The target is dihydroneopterin aldolase from Actinomycetes.

Target sequence: MTADLTGALLGTNADLVTLTGVSAVGHHGVFAHEKRDGQTFVVDVTCRLRRPAREDRLETTVDYGALAGQVVALIEGGPYDLIETLADVIADACLAQPLVDAAVVTVHKPEAPMPVRVADAAVTVARVR

Starting minibinder: MNAAMKKAFLKALKDKEESDRFIKWLIYQIGYYLEKYGGVSAKDIYKLEAKLFSAADKMNPKEKKKFAKILWDILEALQEAVEANQ

Predicted structure:
Amino acid sequence: MTADLTGALLGTNADLVTLTGVSAVGHHGVFAHEKRDGQTFVVDVTCRLRRPAREDRLETTVDYGALAGQVVALIEGGPYDLIETLADVIADACLAQPLVDAAVVTVHKPEAPMPVRVADAAVTVARVR
Amino acid sequence: MNAAMKKAFLKALKDKEESDRFIKWLIYQIGYYLEKYGGVSAKDIYKLEAKLFSAADKMNPKEKKKFAKILWDILEALQEAVEANQ
Repeated sequence: MTADLTGALLGTNADLVTLTGVSAVGHHGVFAHEKRDGQTFVVDVTCRLRRPAREDRLETTVDYGALAGQVVALIEGGPYDLIETLADVIADACLAQPLVDAAVVTVHKPEAPMPVRVADAAVTVARVR
Repeated sequence: MNAAMKKAFLKALKDKEESDRFIKWLIYQIGYYLEKYGGVSAKDIYKLEAKLFSAADKMNPKEKKKFAKILWDILEALQEAVEANQ
């Protein structure tokens, strides 16, 4: 993670669960061809746990395997016109878990139609319960 | 963007990839405005895009720059029409 995000979270005694590079094909976008053909989206998710995992038990933390599957399903669903909307939906899914009290979601659209060459286009949303 | 800035941008397109990318962007933008504000179906948008891409594929670099200017003028006209009605 960037130094800015890490620095912000050091002021809490909270653990973070991070998934980086969750990838699938989705049909999000305002252009007709995007809705028809789809393109790859890449998602990064960081979830803040309201309390540290305890007793070496899976139920005391976020099941990141299940979360990754859910993120893929959300990328494949919708579709939405804006990647901001996809990011909001993913953040809501993270916060639906009782152990999660904050979520930071970045949606990358590296194949976005652009008038000039751009390496990536992305939106980051942050939500706190 | 004024006419001088548009002319400079078109002149700065260095190769086939840059020209094709900009033409593609303009075609998609025109399609968006026609669908969103002009009531044109997605089916008819696909048909229009296919014809415009086919036309562009037959053009040499000088022809492509002229085509890009025409498409850009059309897009601006659509944008102005939408703005005037809102």

No experiment stands behind these structures or binding outcomes; all are computed predictions.

Is the W25F, V82A variant a stronger binder? No, it is predicted to bind about as well, so the starting design remains the incumbent, the best so far. In helix 2, the smaller F25 loses tryptophan's contact with target F31 but still covers P113, M114 and P115, which may be enough. Position 82, in helix 4, makes no lasting target contact either way.

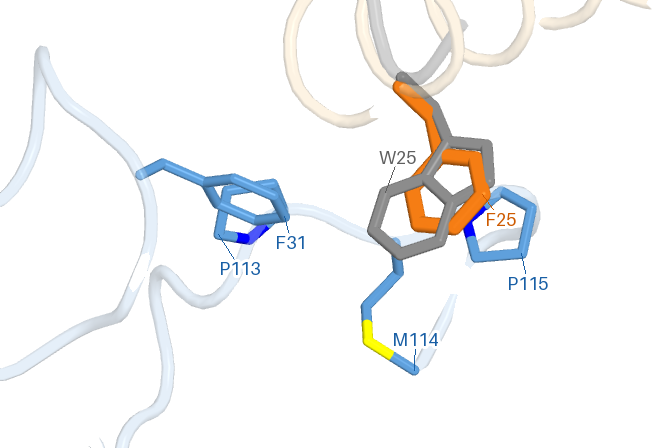
W25F, with the old side chain gray, the new one orange, and target F31, P113, M114 and P115 blue. Only one of the repeated predictions is pictured each time, with dashes for its possible hydrogen bonds; only those that persist from model to model count as bonds in the text.

In what direction, if any, would R21T, W25F and Y46L move binding? Upward, by prediction, and all three are carried forward. In helix 2, T21 gives up target P115 but keeps V116 and R117, and removing a positive charge beside R117 plausibly relieves repulsion. Binder F25 now rests on target M114 and P115, and binder A8 reaches P115. In helix 3, L46 loses tyrosine's hydrogen bond to the target's A32 backbone but packs against H33 as well as A32 and R36. No single substitution can claim the gain.

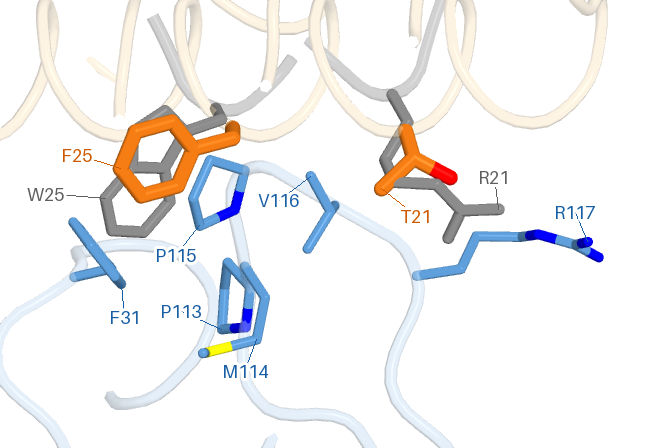
R21T and W25F beside target F31 and P113 through R117.

Would ordering K11V with L46Y give you a better binder than you have now? No, the prediction is a worse one. Position 11, in helix 1, touches target V116 either way. The restored Y46 keeps target R36 but lacks leucine's contacts with A32 and H33, suggesting that leucine fits this patch better.

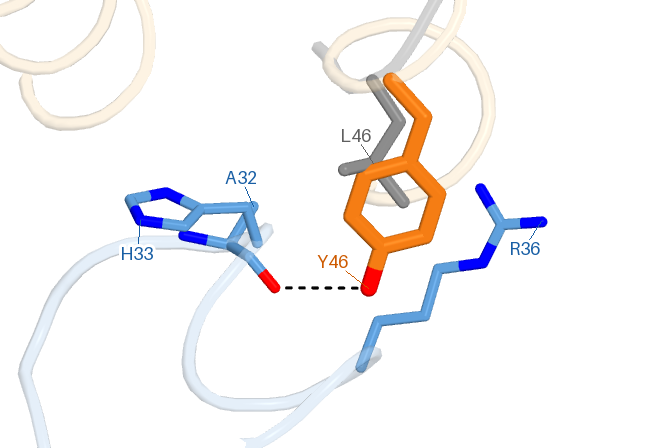
L46Y beside target A32, H33 and R36.

Is the E17D, F22L, F25Y variant a stronger binder than the incumbent? No, it is modelled as weaker. These helix 2 substitutions look mild: L22 still meets target P115, and Y25 meets M114 and P115. The shorter D17, however, keeps its salt bridge to target R117 without packing against it. Binder T21 also loses R117 and binder A8 loses P115, while binder F9 gains P115 and V116. Looser packing around R117 may contribute.

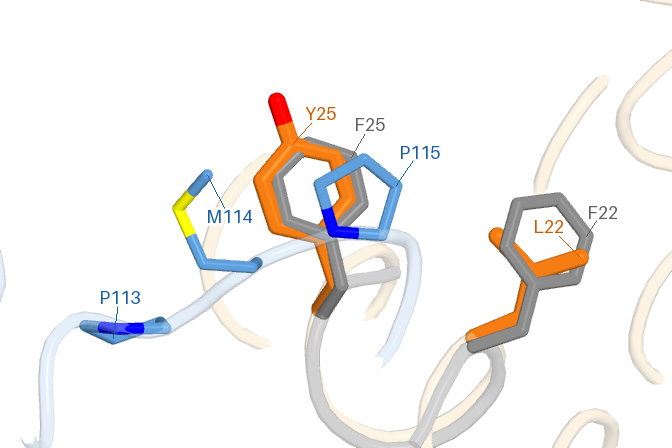
F25Y and F22L beside target P113, M114 and P115.

Is the M5E, Y28N variant a stronger binder? No, it is predicted to be far weaker, and no reliable bound arrangement emerges. In the incumbent, M5 of helix 1 only grazes target P115, whereas Y28 of helix 2 lies against target F31, H33 and P113. A small polar asparagine probably cannot replace that ring, although the new charge at position 5 may share the blame.

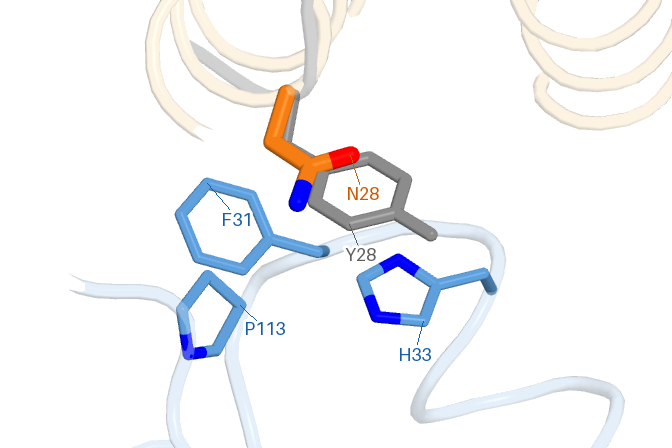
Y28N laid onto the earlier design's pose, beside target F31, H33 and P113.

Which way, if any, would K7A and E18D move binding? Upward in the prediction, making this the incumbent. Position 7, in helix 1, has no steady target contact, and position 18, in helix 2, forms a salt bridge to target R117 with either acid. The contacts do not explain the gain.

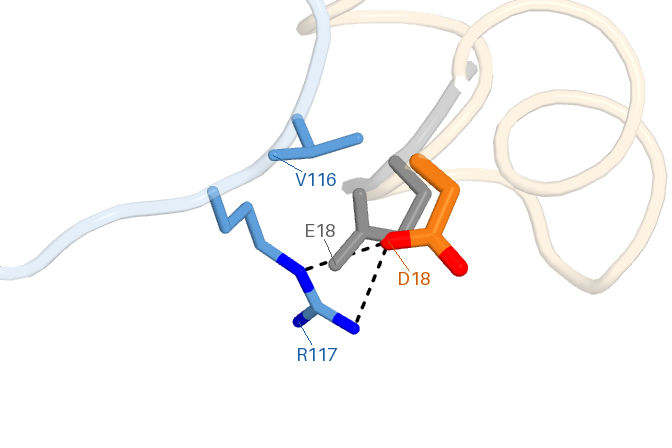
E18D beside target V116 and R117.

Would ordering L10E, Y28W and Q29M get you a better binder? Yes, a better one is predicted, and all three stay. In helix 2, W28 preserves the packing against target F31, H33 and P113 and adds a hydrogen bond to H33. M29 meets target F31 as glutamine did, with a less polar side chain that should suit an aromatic ring. Position 10, in helix 1, stays out of the interface. Binder M5 and F25 also gain target P115 and P113 respectively, so the benefit may be spread out.

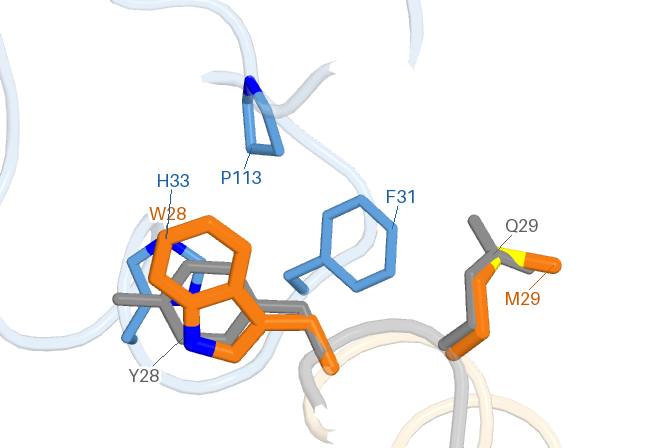
Y28W and Q29M beside target F31, H33 and P113.

Does the A8W, F25H variant bind more strongly than the incumbent? No, it is computed to be far weaker, and its placement is uncertain. Before the change, A8 of helix 1 sits against target P115, and F25 of helix 2 covers P113 through P115. Tryptophan may crowd the space alanine occupies, while the more polar histidine may suit this nonpolar loop poorly.

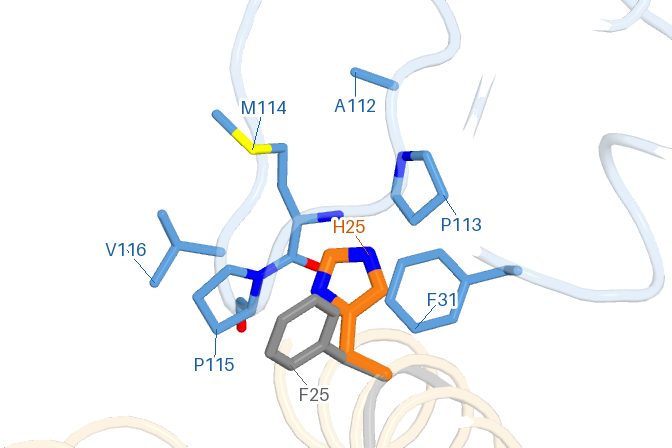
F25H laid onto the earlier design's pose, beside target F31 and A112 through V116.

Is the T21E, L46T variant a stronger binder? No, it is expected to be much weaker. In helix 2, T21 packs against target V116 and R117, but E21 hardly reaches R117 despite its complementary charge. In helix 3, T46 touches and hydrogen-bonds to target R36 but leaves A32 and H33, though binder I45 picks up A32. The new contacts apparently fail to repay the lost packing.

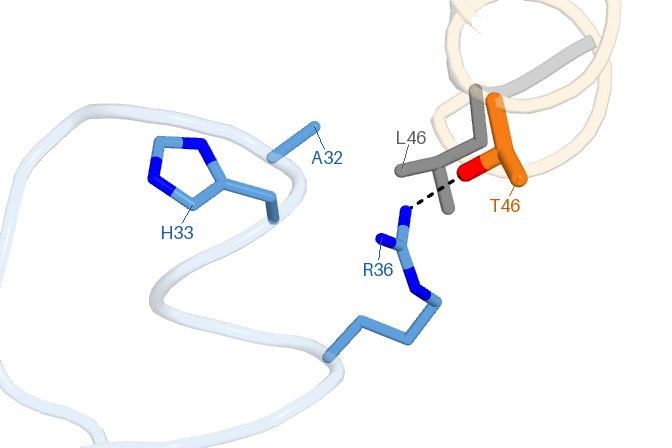
L46T beside target A32, H33 and R36.

In what direction, if any, would K11M, M29N and L46M move binding? Sharply downward, by prediction. M11 in helix 1 trades a positive charge near target R117 for packing on V116, which looks helpful. N29 in helix 2 still meets target F31, and M46 in helix 3 retains target A32, H33 and R36. The contacts leave the drop unexplained, though asparagine's polarity or methionine's flexibility could matter.

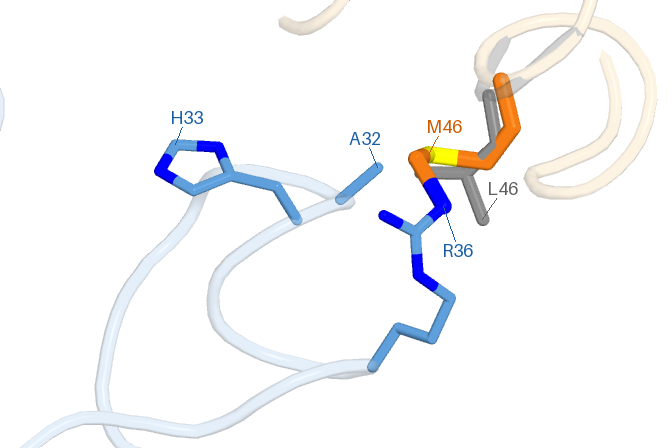
L46M beside target A32, H33 and R36.

Would ordering S19M with K43E give you a better binder than you have now? Yes, it is modelled as better and becomes the incumbent. Neither position 19 in helix 2 nor position 43 in helix 3 holds a target contact, before or after. An effect on the binder's fold or overall charge is possible, but that is conjecture.

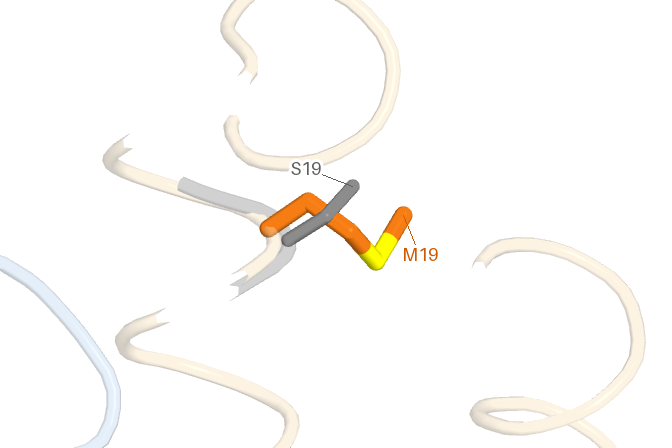
S19M, with no target residue near enough to draw.

Is the D15W, Y32F, I45M variant stronger than the incumbent? No, its predicted binding is far weaker, with no trustworthy picture of the complex. Tryptophan removes the charge by which loop residue D15 pairs with target R117. Y32 in helix 2, which lies against target V30 and F31, loses its hydroxyl, while I45 in helix 3 had only brushed target A32. The missing salt bridge is a reasonable suspect, but the effects cannot be separated.

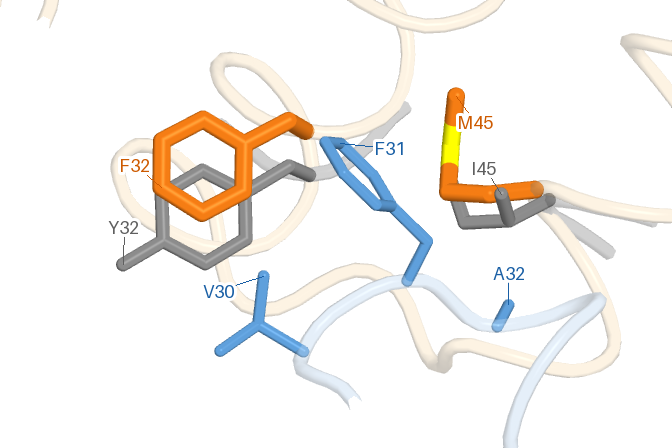
Y32F and I45M laid onto the earlier design's pose, beside target V30, F31 and A32.

Is the E17S, T21D, M29F variant a stronger binder? No, it is computed to be much weaker. Along helix 2, S17 replaces a salt bridge and packing at target R117 with a hydrogen bond. D21 gains a salt bridge there but stops packing on V116 and R117. F29 retains target F31, which binder F25 now also reaches. Binder K11 and D15 disengage from R117, and binder F22 loses target P115, suggesting a poorer hold on this loop overall.

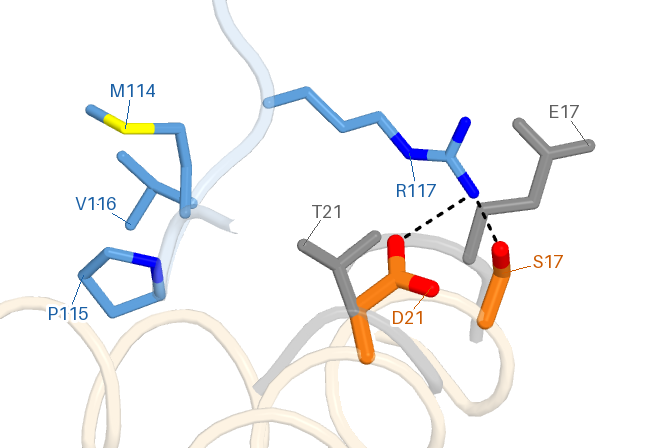
T21D and E17S beside target M114 through R117.

Which way, if any, would Y32L and A42S move binding? Neither way: the prediction stays about level, and the incumbent stands. L32 in helix 2 packs against target V30 and F31 as tyrosine does, so a ring may be unnecessary here. Position 42, in helix 3, only skims target A32 with either side chain.

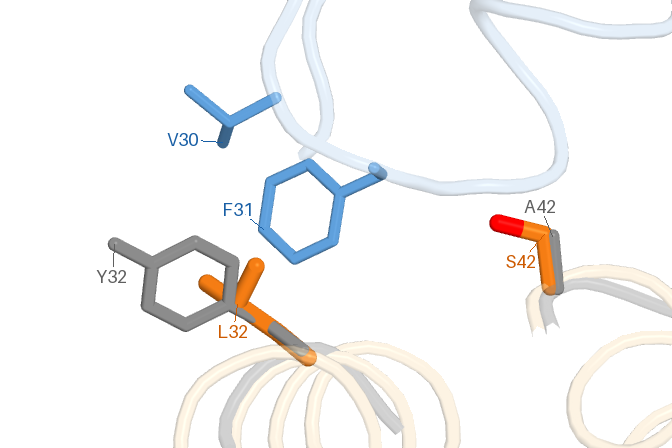
Y32L and A42S beside target V30 and F31.

Would ordering E17Q, Y32D and L46Q get you a better binder? No, a far worse one is predicted. In helix 2, Q17 still packs against target R117, but its salt bridge becomes a hydrogen bond. D32 keeps target F31, loses V30 and bonds to the A32 backbone. Q46 in helix 3 retains only target R36, and binder W28 loses its hydrogen bond to target H33. New contacts from binder F25, E35 and K36 to target F31, A32 and V30 respectively seem too little to offset these losses.

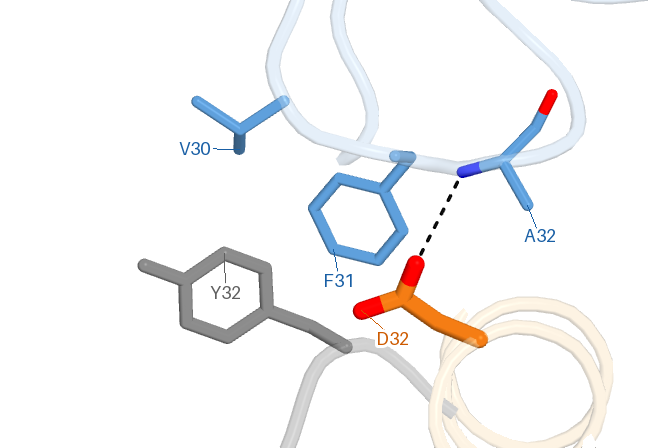
Y32D beside target V30, F31 and A32.

Is the M5Y, K11N, E17Q variant a stronger binder than the incumbent? No, it is modelled as weaker. In helix 1, Y5 keeps target P115, and N11 removes the positive charge near target R117. In helix 2, Q17 leaves R117 and merely grazes target V116. Binder D18 gains packing on R117, but binder D15 loses its salt bridge and binder A8 loses P115. The lost salt bridges may outweigh any relief from repulsion.

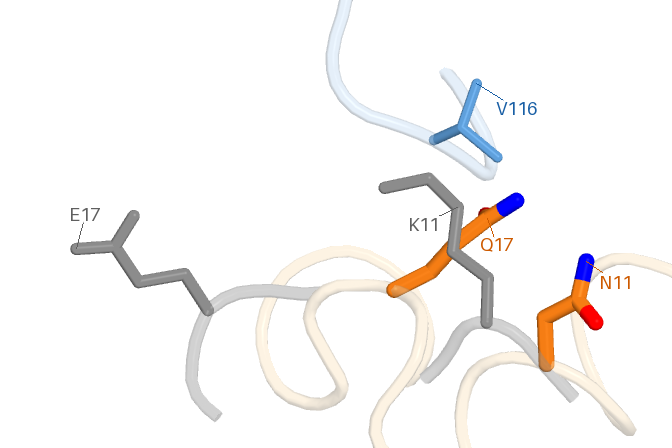
E17Q and K11N beside target V116, with the old binder laid onto the new pose.

Is the D18K, F22L, M29H variant a stronger binder? No, it is predicted to be far weaker and cannot be placed with confidence. All three sites lie in helix 2. Lysine reverses the charge that paired with target R117, leucine shrinks the side chain against target P115, and histidine adds polarity beside target F31. Repulsion is a plausible cause, though not an isolated one.

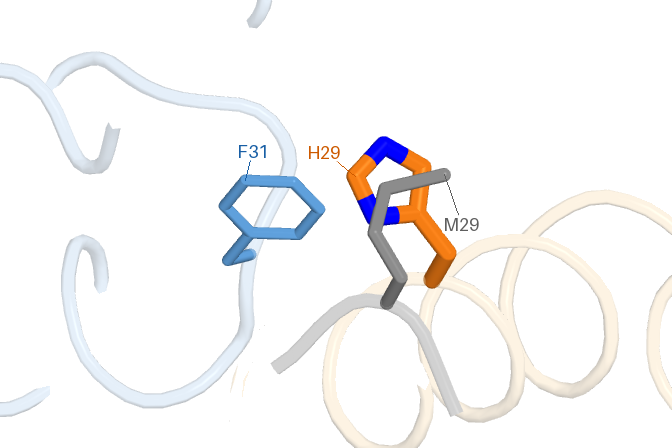
M29H beside target F31.

The best design overall is the incumbent established by S19M and K43E, which also carries K7A, L10E, E18D, R21T, W25F, Y28W, Q29M and Y46L. It is predicted to bind far better than the start, with a confidently modelled interface.

Final sequence: MNAAMKAAFEKALKDKEDMDTFIKFLIWMIGYYLEKYGGVSAEDILKLEAKLFSAADKMNPKEKKKFAKILWDILEALQEAVEANQ

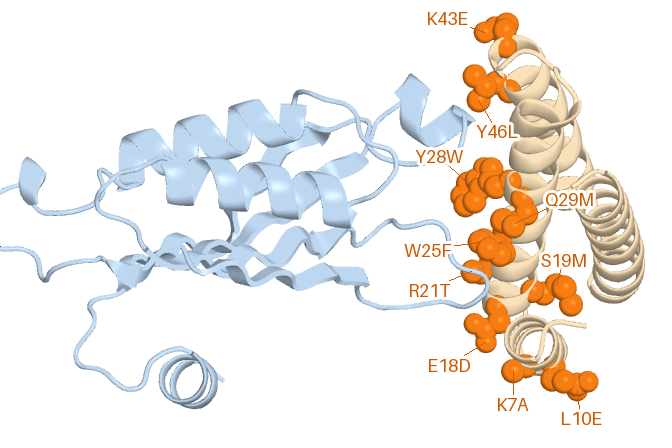
The final complex, with the target pale blue, the binder pale orange and side chains that differ from the start as orange spheres.

The predictions favor a binder that surrounds target R117 with acids and covers the neighboring loops with nonpolar side chains, mostly from helix 2. Because substitutions come in groups, each preference is an inference. Binder D15, E17 and D18 supply the salt bridges, while position 21 does best as a small, neutral threonine against target V116 and R117. Around target P113 through P115, the favored set is M5, a small A8, and phenylalanines at 22 and 25.

Around target F31, the predictions favor a broad W28 that also hydrogen-bonds to target H33, a nonpolar M29, and tyrosine or leucine at 32. Leucine at 46 best suits target A32, H33 and R36. They argue against removing or reversing the acids near R117, charging position 21, crowding position 8, or putting small polar residues on the packing face, where even variants with a new hydrogen bond or salt bridge fare badly when packing is lost.